# Interface substitutions in a minibinder against bovine adenovirus 2 E1B small T-antigen

## The starting design

The target is the E1B protein, small T-antigen, of bovine adenovirus 2, and the binder is a 93-residue helical minibinder. All structures and binding outcomes here are in silico predictions, not measurements.

Target sequence: MDLSLQLCEQLSSLPQLRRVIYYATNRASWWSRTFFGGRLANLVYTIKVEEAESLQELFNEDEGFWQMFGSGRTLGYESKIVPWLDFSTPGRATASLSLLAYIVDCLDKQSELSSDFILDAVCGPVCYKLKMLLSLQKLQGHLSGSSVGSTCHSREETD

Starting design: DEVEEIFEEAHKLTAKFLIKIAKAENKFKDPEDKKEALFEIFKDYVDKAFKILEKLQKEIDKSKDEEEKKKLEKFLDNFKFEILFYIFILFFN

Predicted structure:
């Protein structure tokens, strides 16, 4: 619980999430990743590389997704991908980050979008989601202290 | 640190498992083919997860530091719960 919360707090900062994703993608050299990337980014990069075939197959029939994102239209990503990302455990968070790093690499290859736009477009909605999850956790803490006895609904998606 | 390496191994295994599950769910249209693929991915996960549980138990047994031992035991319990959660989902779907 505390470890997952600390990770969510870190990643809810756009500069921090951008940093992790930058070092987990092919944008970073191996030496810069080794010295400046940190444990999380190096782990995410490793998983992205080792599961490259599985990641590729997730998008195998989604040519429209890449064309739309590549034209600057991010709604498909925001509606189809971001809701499925799970940060409830370190392993789940790592899987989600590996998917994000894979998407950045694909857009770097397939689109004319600027590198800053790609990072902001991929990371921004995720940061918003994480801030919302942290706010809900604070609300659940307040409701747990209530003597009314009613349980607030939490709409966390299961994998 | 040897303890932290075991934790990272567990996180890596879980992440790789989830990515393969997502791929299989997207790839297979026929429910029976999907079930077979998911079961094989899950079987591999369980085999590897039990090896990590053994490593964790060995570290717990040899640890002389009470704070490290508590950290390892908490991780072991959380990891066991996570494995059971995945068994439950796959078995009762």
């Amino acid at each position: 619980m505390d470890l997952s919360l600390q990770l969510c707090e870190q990643l809810s900062s756009l500069p921090q999430l951008r940093r992790v994703i930058y070092y987990a993608t092919n944008r970073a050299s191996w030496w810069s990743r080794t010295f400046f990337g940190g444990r999380l980014a190096n782990l995410v990069y490793t998983i992205k590389v080792e599961e490259a075939e599985s990641l590729q197959e997730l998008f195998n029939e989604d040519e429209g997704f890449w064309q739309m994102f590549g034209s600057g239209r991010t709604l498909g990503y925001e509606s189809k991908i971001v809701p499925w990302l799970d940060f409830s455990t370190p392993g789940r968070a790592t899987a989600s980050l590996s998917l994000l790093a894979y998407i950045v690499d694909c857009l770097d290859k397939q689109s004319e979008l600027s590198s800053d736009f790609i990072l902001d477009a991929v990371c921004g909605p995720v940061c918003y989601k994480l801030k919302m999850l942290l706010s809900l956790q604070k609300l659940q803490g307040h409701l747990s202290g209530s003597s009314v006895g009613s349980t607030c609904h939490s709409r966390e998606e299961t994998d | 640190d040897e303890v932290e390496e075991i934790f990272e191994e567990a996180h890596k295994l879980t992440a790789k498992f989830l990515i393969k599950i997502a791929k299989a769910e997207n790839k297979f249209k026929d429910p029976e083919d999907k079930k077979e693929a998911l079961f094989e991915i899950f079987k591999d996960y369980v085999d590897k997860a039990f090896k990590i549980l053994e490593k964790l138990q060995k570290e717990i047994d040899k640890s002389k530091d009470e704070e490290e031992k508590k950290k390892l035991e908490k991780f072991l319990d959380n990891f066991k719960f996570e494995i059971l959660f995945y068994i439950f989902i796959l078995f009762f779907n």

The binder lays helix 1 across a mostly helical site. Its Ala15, Leu18 and Ile19 all meet target Ala95, within a nonpolar patch that includes Ile47 and Leu55. Binder lysines 12, 16, 20, 23, 27 and 29 pair with an acidic strip formed by target Glu50, Glu51, Glu57 and Glu61. Binder Glu8 forms a salt bridge with target Arg39, and Tyr86 on helix 3 hydrogen bonds to target Arg92.

Each step modifies the working design, meaning the best design up to that point.

## Helix 1 and its flanking contacts

Step 1 changes binder leucine 18 to tyrosine, and the predicted verdict is a large loss. Leu18 rests against target Arg92 and Ala95, whereas the tyrosine variant cannot be placed reliably. A rigid ring with a polar tip may fit this space poorly. Leucine stays.

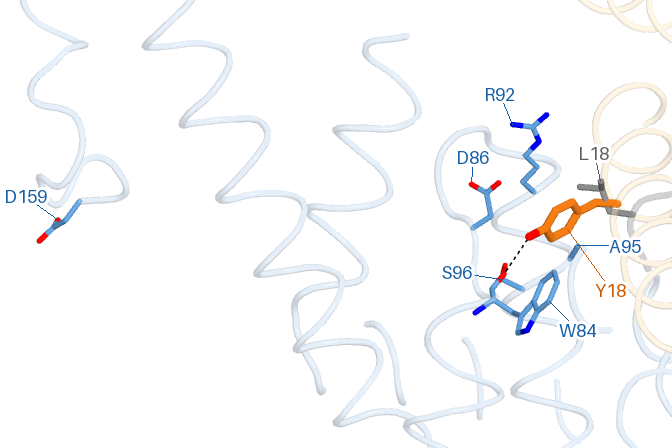
Leucine 18 to tyrosine near target Arg92, Ala95 and Ser96, with the old side chain in gray, the new one in orange and target residues in blue. Each close-up shows one of several predicted models, with close polar atoms joined by dashes; the discussion ignores those that don't recur across predictions.

For step 2, isoleucine 19 to methionine, the takeaway is that predicted binding deteriorates sharply. Binder Ile19 sits against target Glu51, Leu55 and Ala95, and no dependable complex emerges with methionine. Both side chains are hydrophobic, so the branched shape of isoleucine probably matters, and it is retained.

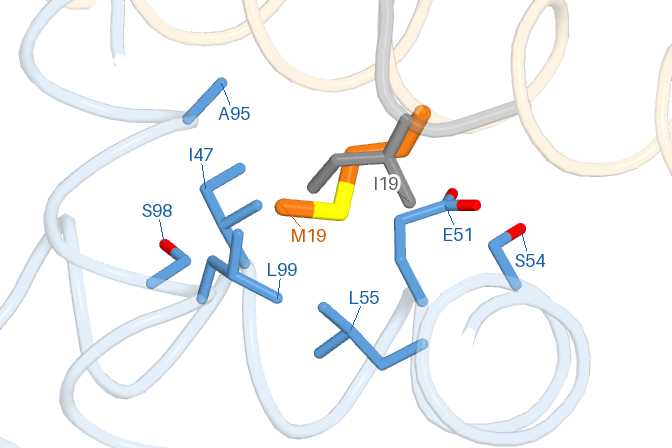
Isoleucine 19 to methionine, with target Ile47, Glu51, Leu55 and Ala95.

Step 3 combines lysine 12 to methionine, alanine 15 to glycine and alanine 22 to tyrosine, and is predicted to weaken binding greatly. The variant has no well-defined pose and is dropped. Methionine gives up the salt bridge to target Glu50, glycine removes a methyl group nestled among target Ile47, Thr94 and Ala95, and tyrosine adds bulk beside target Leu58. Their separate effects are unknown.

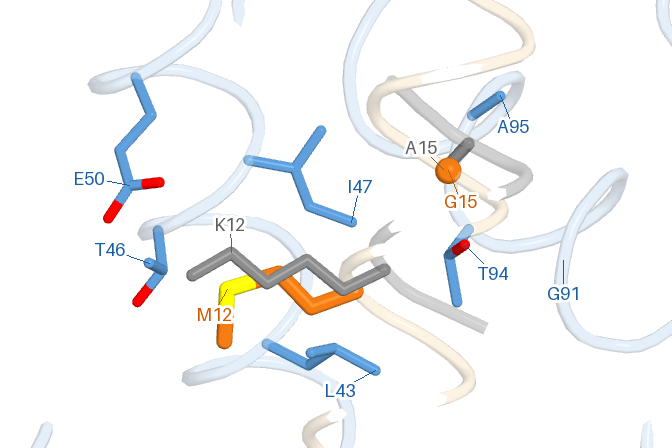
Lysine 12 to methionine and alanine 15 to glycine, with target Leu43, Ile47, Glu50, Thr94 and Ala95.

With glutamate 8 to valine, asparagine 26 to aspartate and phenylalanine 85 to tryptophan in step 4, the binder is expected to engage the target far less readily. Its position becomes uncertain, and the set is discarded. Valine cannot pair with target Arg39, aspartate lacks the amide that can donate a hydrogen bond to the target Leu58 backbone, and tryptophan enlarges a ring that only grazes target Arg92. Any of these could contribute.

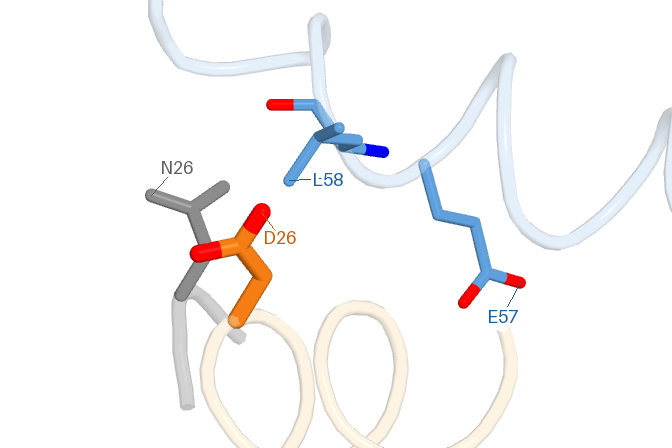
Asparagine 26 to aspartate, with target Glu57 and Leu58.

## The Arg39 edge and the center of the site

In step 5, glutamate 5 to aspartate strengthens predicted binding. Binder Glu5 has no persistent partner, but Asp5 forms a salt bridge with target Arg39. The charge is the same, so the shorter side chain probably holds its carboxylate in a better position. Asp5 enters the working design.

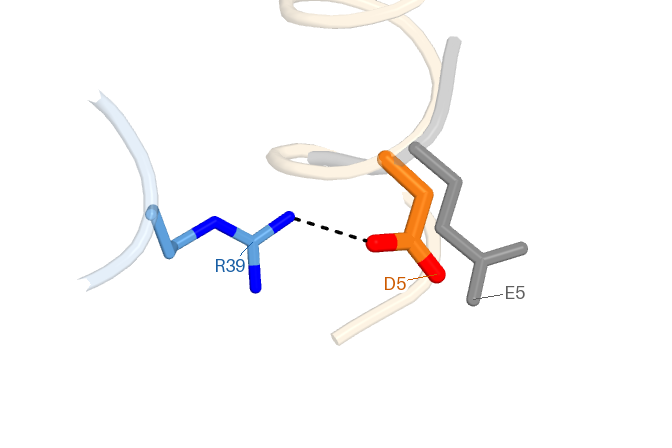
Glutamate 5 to aspartate, with target Arg39.

The binder bearing lysine 12 to aspartate, in step 6, is predicted to underperform the working design by a wide margin. Lys12 lays its carbon chain against target Leu43 and Ile47 and pairs its amine with Glu50. The variant has no credible pose, plausibly because aspartate is too short for that packing and repels the glutamate. Lysine stays.

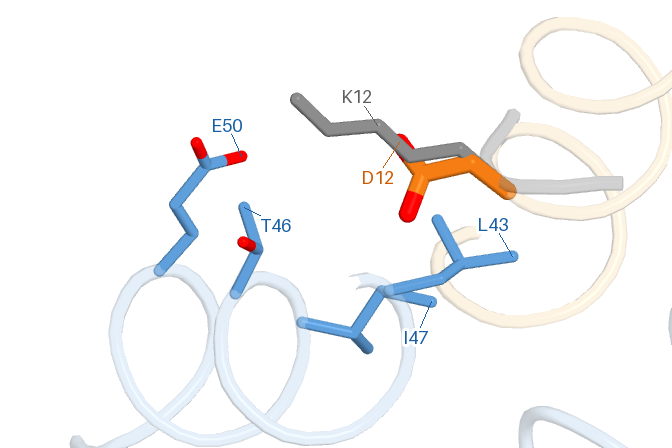
Lysine 12 to aspartate, overlaid on the earlier design's pose, with target Leu43, Thr46, Ile47 and Glu50.

Step 7 changes leucine 18 to alanine, for a large predicted loss. Alanine loses target Arg92 and only brushes Ala95. Elsewhere, binder Lys16 gains packing against target Glu50, while binder Lys20 loses its packing against target Glu51. Taken with the tyrosine result, this suggests that position 18 needs a medium-sized aliphatic side chain, and leucine remains.

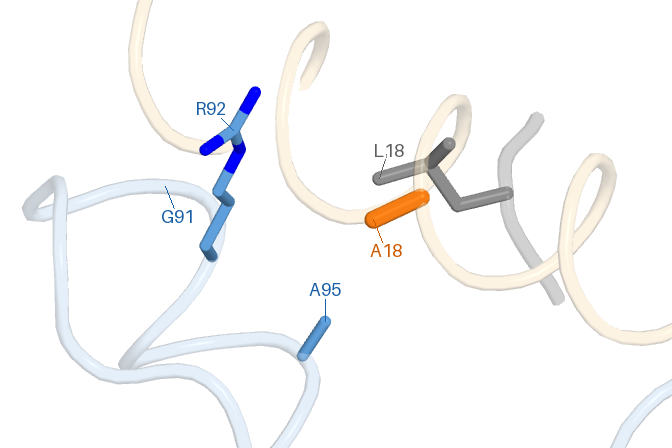
Leucine 18 to alanine, with target Gly91, Arg92 and Ala95.

For step 8, glutamate 8 to aspartate, modelled binding holds about steady. Aspartate keeps the salt bridge with target Arg39, while its packing shifts from that arginine to target Leu43. Either acid appears to serve here, and the working design keeps Glu8.

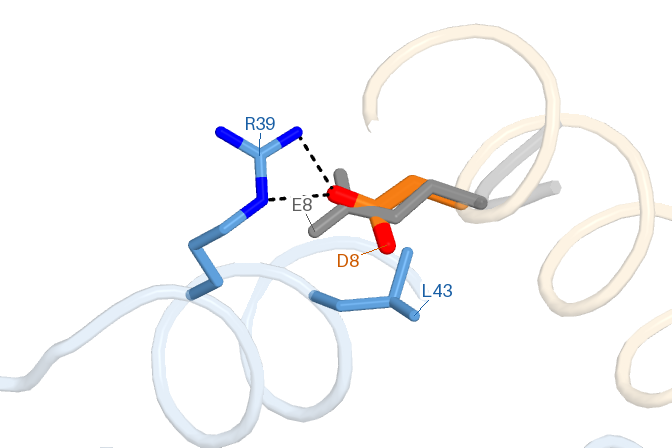
Glutamate 8 to aspartate, with target Arg39 and Leu43.

In step 9, isoleucine 19 to valine is predicted to weaken binding severely, and the variant cannot be positioned with confidence. Valine keeps the branch but is one carbon shorter, which may leave a gap near target Leu55 and Ala95. Given the methionine result, both reach and shape seem to matter. Ile19 is kept.

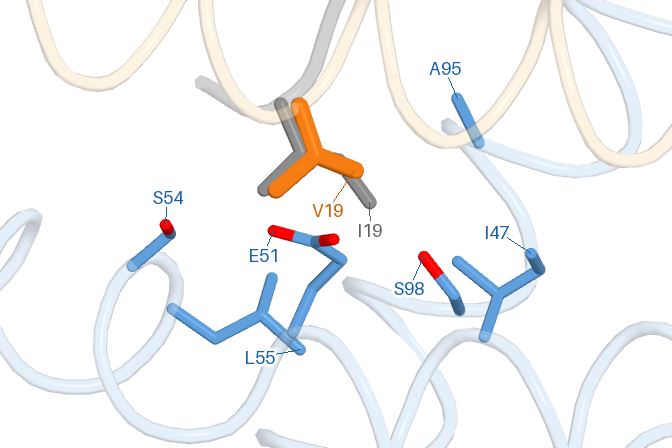
Isoleucine 19 to valine, with target Ile47, Glu51, Leu55 and Ala95.

With glutamate 4 to threonine, alanine 15 to valine and lysine 74 to aspartate in step 10, the binder is expected to bind much less readily. No reliable pose results, and none of the three is adopted. Threonine removes an acid near target Arg39, valine adds bulk against target Ala95, and aspartate turns a salt bridge with target Asp2 into a likely repulsion. The step does not separate these effects.

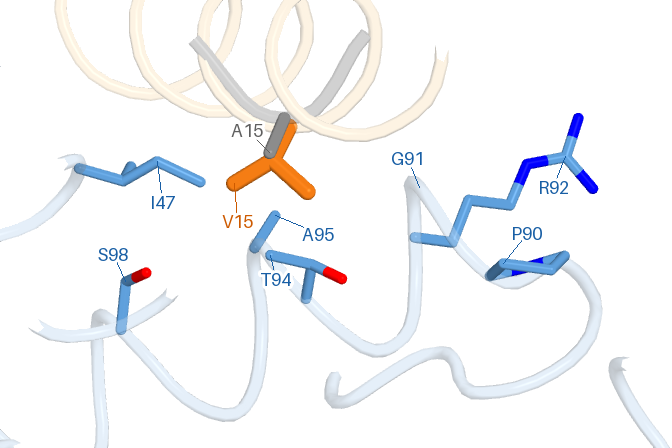
Alanine 15 to valine, overlaid on the earlier design's pose, with target Ile47, Gly91, Thr94 and Ala95.

In step 11, aspartate 5 to glutamate, lysine 12 to methionine and lysine 20 to leucine together weaken predicted binding greatly. The first reverses step 5, and the others remove the charges paired with target Glu50 and Glu51. Three salt bridges are thus at stake, which may explain the unresolved pose, though no single substitution can be blamed. The working design is unchanged.

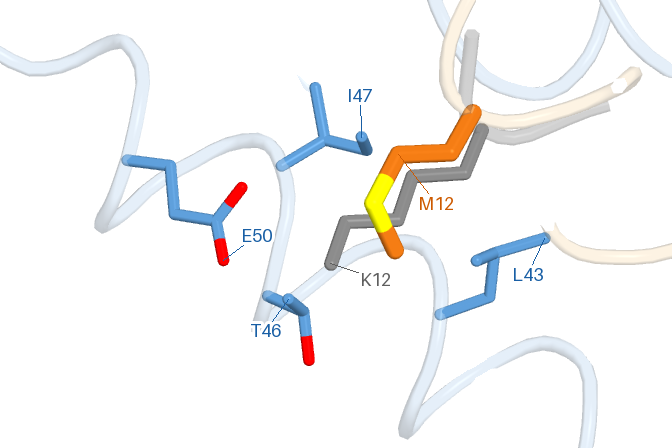
Lysine 12 to methionine, with target Leu43, Thr46, Ile47 and Glu50.

## Around target Pro90 and Ala95, and the binder's C-terminus

The binder bearing histidine 11 to asparagine, in step 12, is predicted to outperform the working design. Both side chains lie against target Pro90, so the contacts do not explain the gain. A smaller amide may simply fit better than a ring beside the proline. Asn11 is carried forward with Asp5.

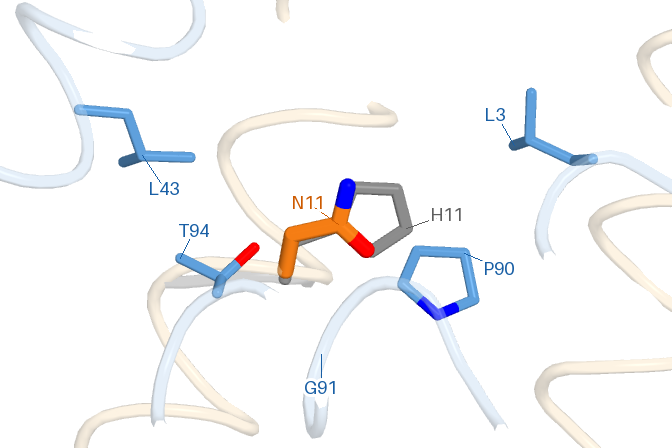
Histidine 11 to asparagine, with target Leu43, Pro90, Gly91 and Thr94.

Step 13 changes binder leucine 90 to isoleucine, and the computed verdict is neutral. Neither residue at this helix 3 position makes lasting contact with the target, so a conservative exchange has little to alter at the interface. Leucine is retained.

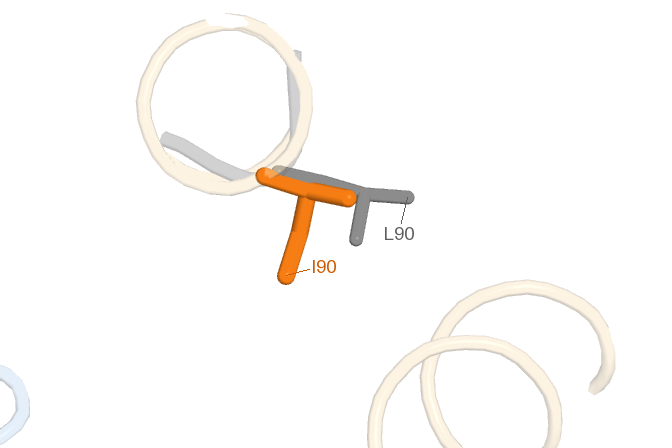
Binder leucine 90 to isoleucine, with no target residue close enough to be drawn.

For step 14, alanine 15 to isoleucine, predicted binding deteriorates steeply. In the working design, Ala15 fits against target Thr94 and Ala95, and the variant has no trustworthy pose. A larger, branched side chain probably holds the helices apart. The glycine and valine variants are consistent with a narrow size preference, although both carry other substitutions. Alanine stays.

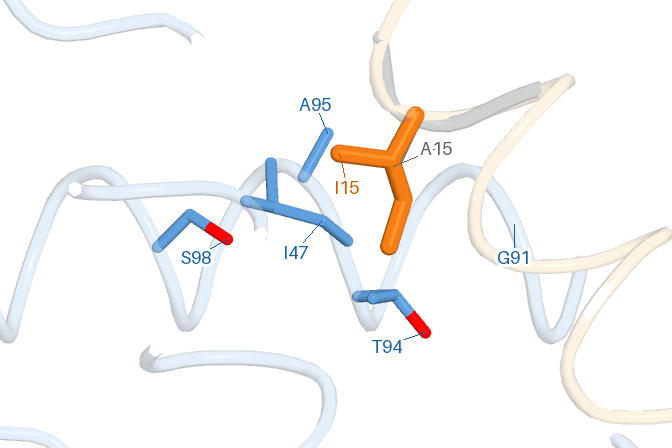
Alanine 15 to isoleucine, overlaid on the earlier design's pose, with target Ile47, Gly91, Thr94 and Ala95.

## The rim near target Leu58 and Arg92

Step 15 combines glutamate 8 to aspartate, asparagine 26 to lysine and phenylalanine 85 to tyrosine, and is predicted to strengthen binding. Asp8 keeps its contacts with target Arg39 and Leu43. Binder Asn26, by now hydrogen bonded to the target Glu57 backbone, gives way to a lysine that bonds to the Leu58 backbone and packs against that residue. Tyr85 lies against target Arg92, which phenylalanine only skims.

Binder Asp1 and Lys23 also gain salt bridges with target Arg39 and Glu57, respectively. The neutral result for Asp8 in step 8 hints that the benefit lies with the other two, but neither is tested alone. All three join the working design.

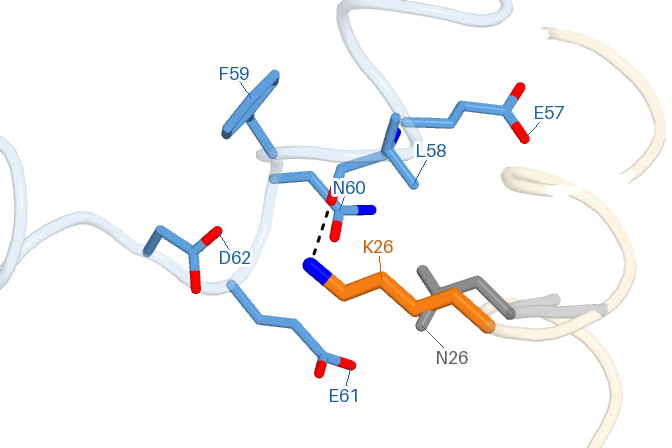
Asparagine 26 to lysine, with target Glu57, Leu58, Glu61 and Asp62.

With alanine 22 to methionine, glutamate 40 to glycine and lysine 71 to leucine in step 16, the binder is expected to bind about as before. Met22 keeps target Leu58 and also reaches Leu99, position 40 stays clear of the target, and Leu71 lightly touches target Leu3. Binder Glu4 gains packing and a salt bridge at target Arg39 as binder Asp1 loses its bridge. Glycine in helix 2 might offset the added contacts by loosening the fold. The set is not adopted.

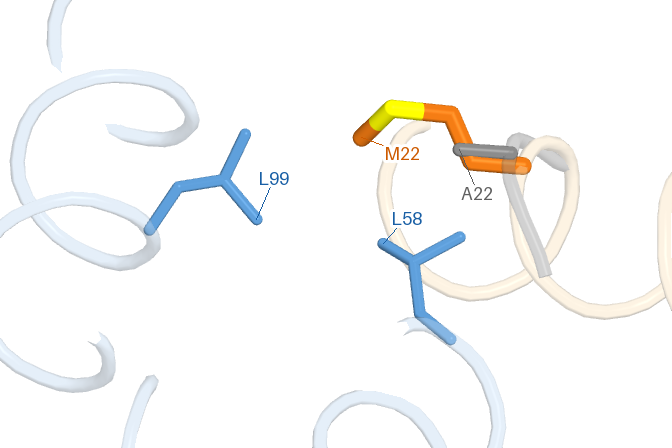
Alanine 22 to methionine, with target Leu58 and Leu99.

In step 17, glutamate 82 to tyrosine greatly weakens predicted binding. Binder Glu82, on helix 3, packs against and hydrogen bonds to target Thr89, and forms a salt bridge with target Arg92. Tyrosine keeps only the packing. Binder Tyr85 also loses its contact with Arg92, and binder Asp1 its bridge to target Arg39. The carboxylate probably holds Arg92 in place for neighboring contacts, and glutamate is kept.

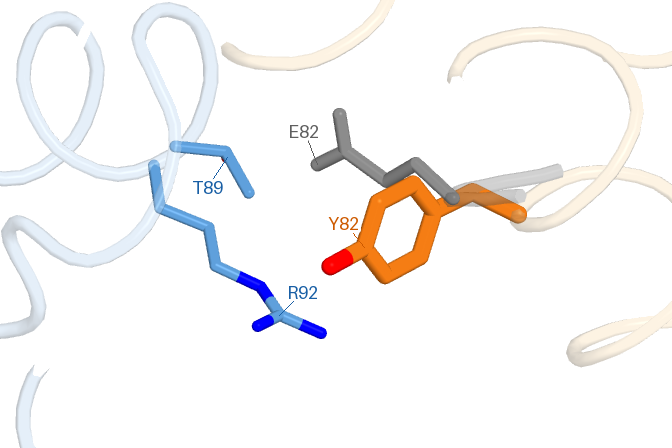
Glutamate 82 to tyrosine, with target Thr89 and Arg92.

## The resulting complex

The best design overall comes from step 15 and differs from the start at Asp5, Asp8, Asn11, Lys26 and Tyr85. Its interface is modelled with confidence, and it is predicted to bind far better than the starting design.

Final design: DEVEDIFDEANKLTAKFLIKIAKAEKKFKDPEDKKEALFEIFKDYVDKAFKILEKLQKEIDKSKDEEEKKKLEKFLDNFKFEILYYIFILFFN

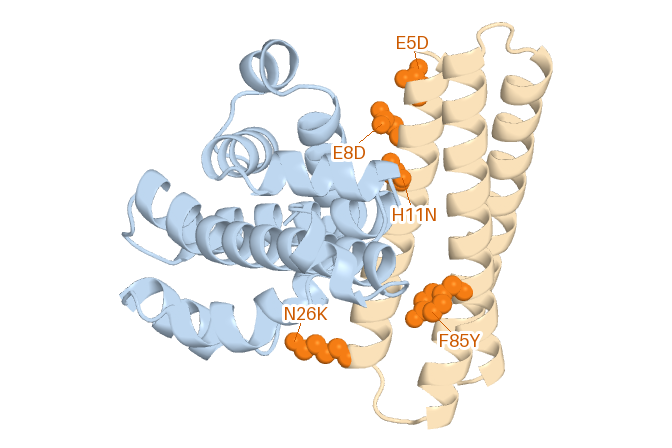
The final complex, with the target in pale blue, the binder in pale orange and side chains that differ from the start as orange spheres.

## What this target wants from a binder

At the center, the predictions favor a closely fitted aliphatic surface around target Ala95: alanine at binder position 15, leucine at 18 and isoleucine at 19. Every variant altering these positions is predicted to bind far worse.

Around that center, they favor complementary charge. Target Arg39 draws acids from the binder's N-terminal end, with aspartate preferred at position 5 and either acid accepted at 8. The target's acidic strip pairs with binder lysines 12, 16, 20 and 23, of which only Lys12 is probed alone. Target Thr89 and Arg92 suit glutamate at binder position 82, with Tyr86 also contacting the arginine.

The predicted gains come at the edges, including asparagine at binder position 11 and, as part of a group, lysine at 26 and tyrosine at 85. The predictions argue against resizing or reshaping the three central side chains, placing an acid at position 12, or trading the carboxylate at 82 for an aromatic ring.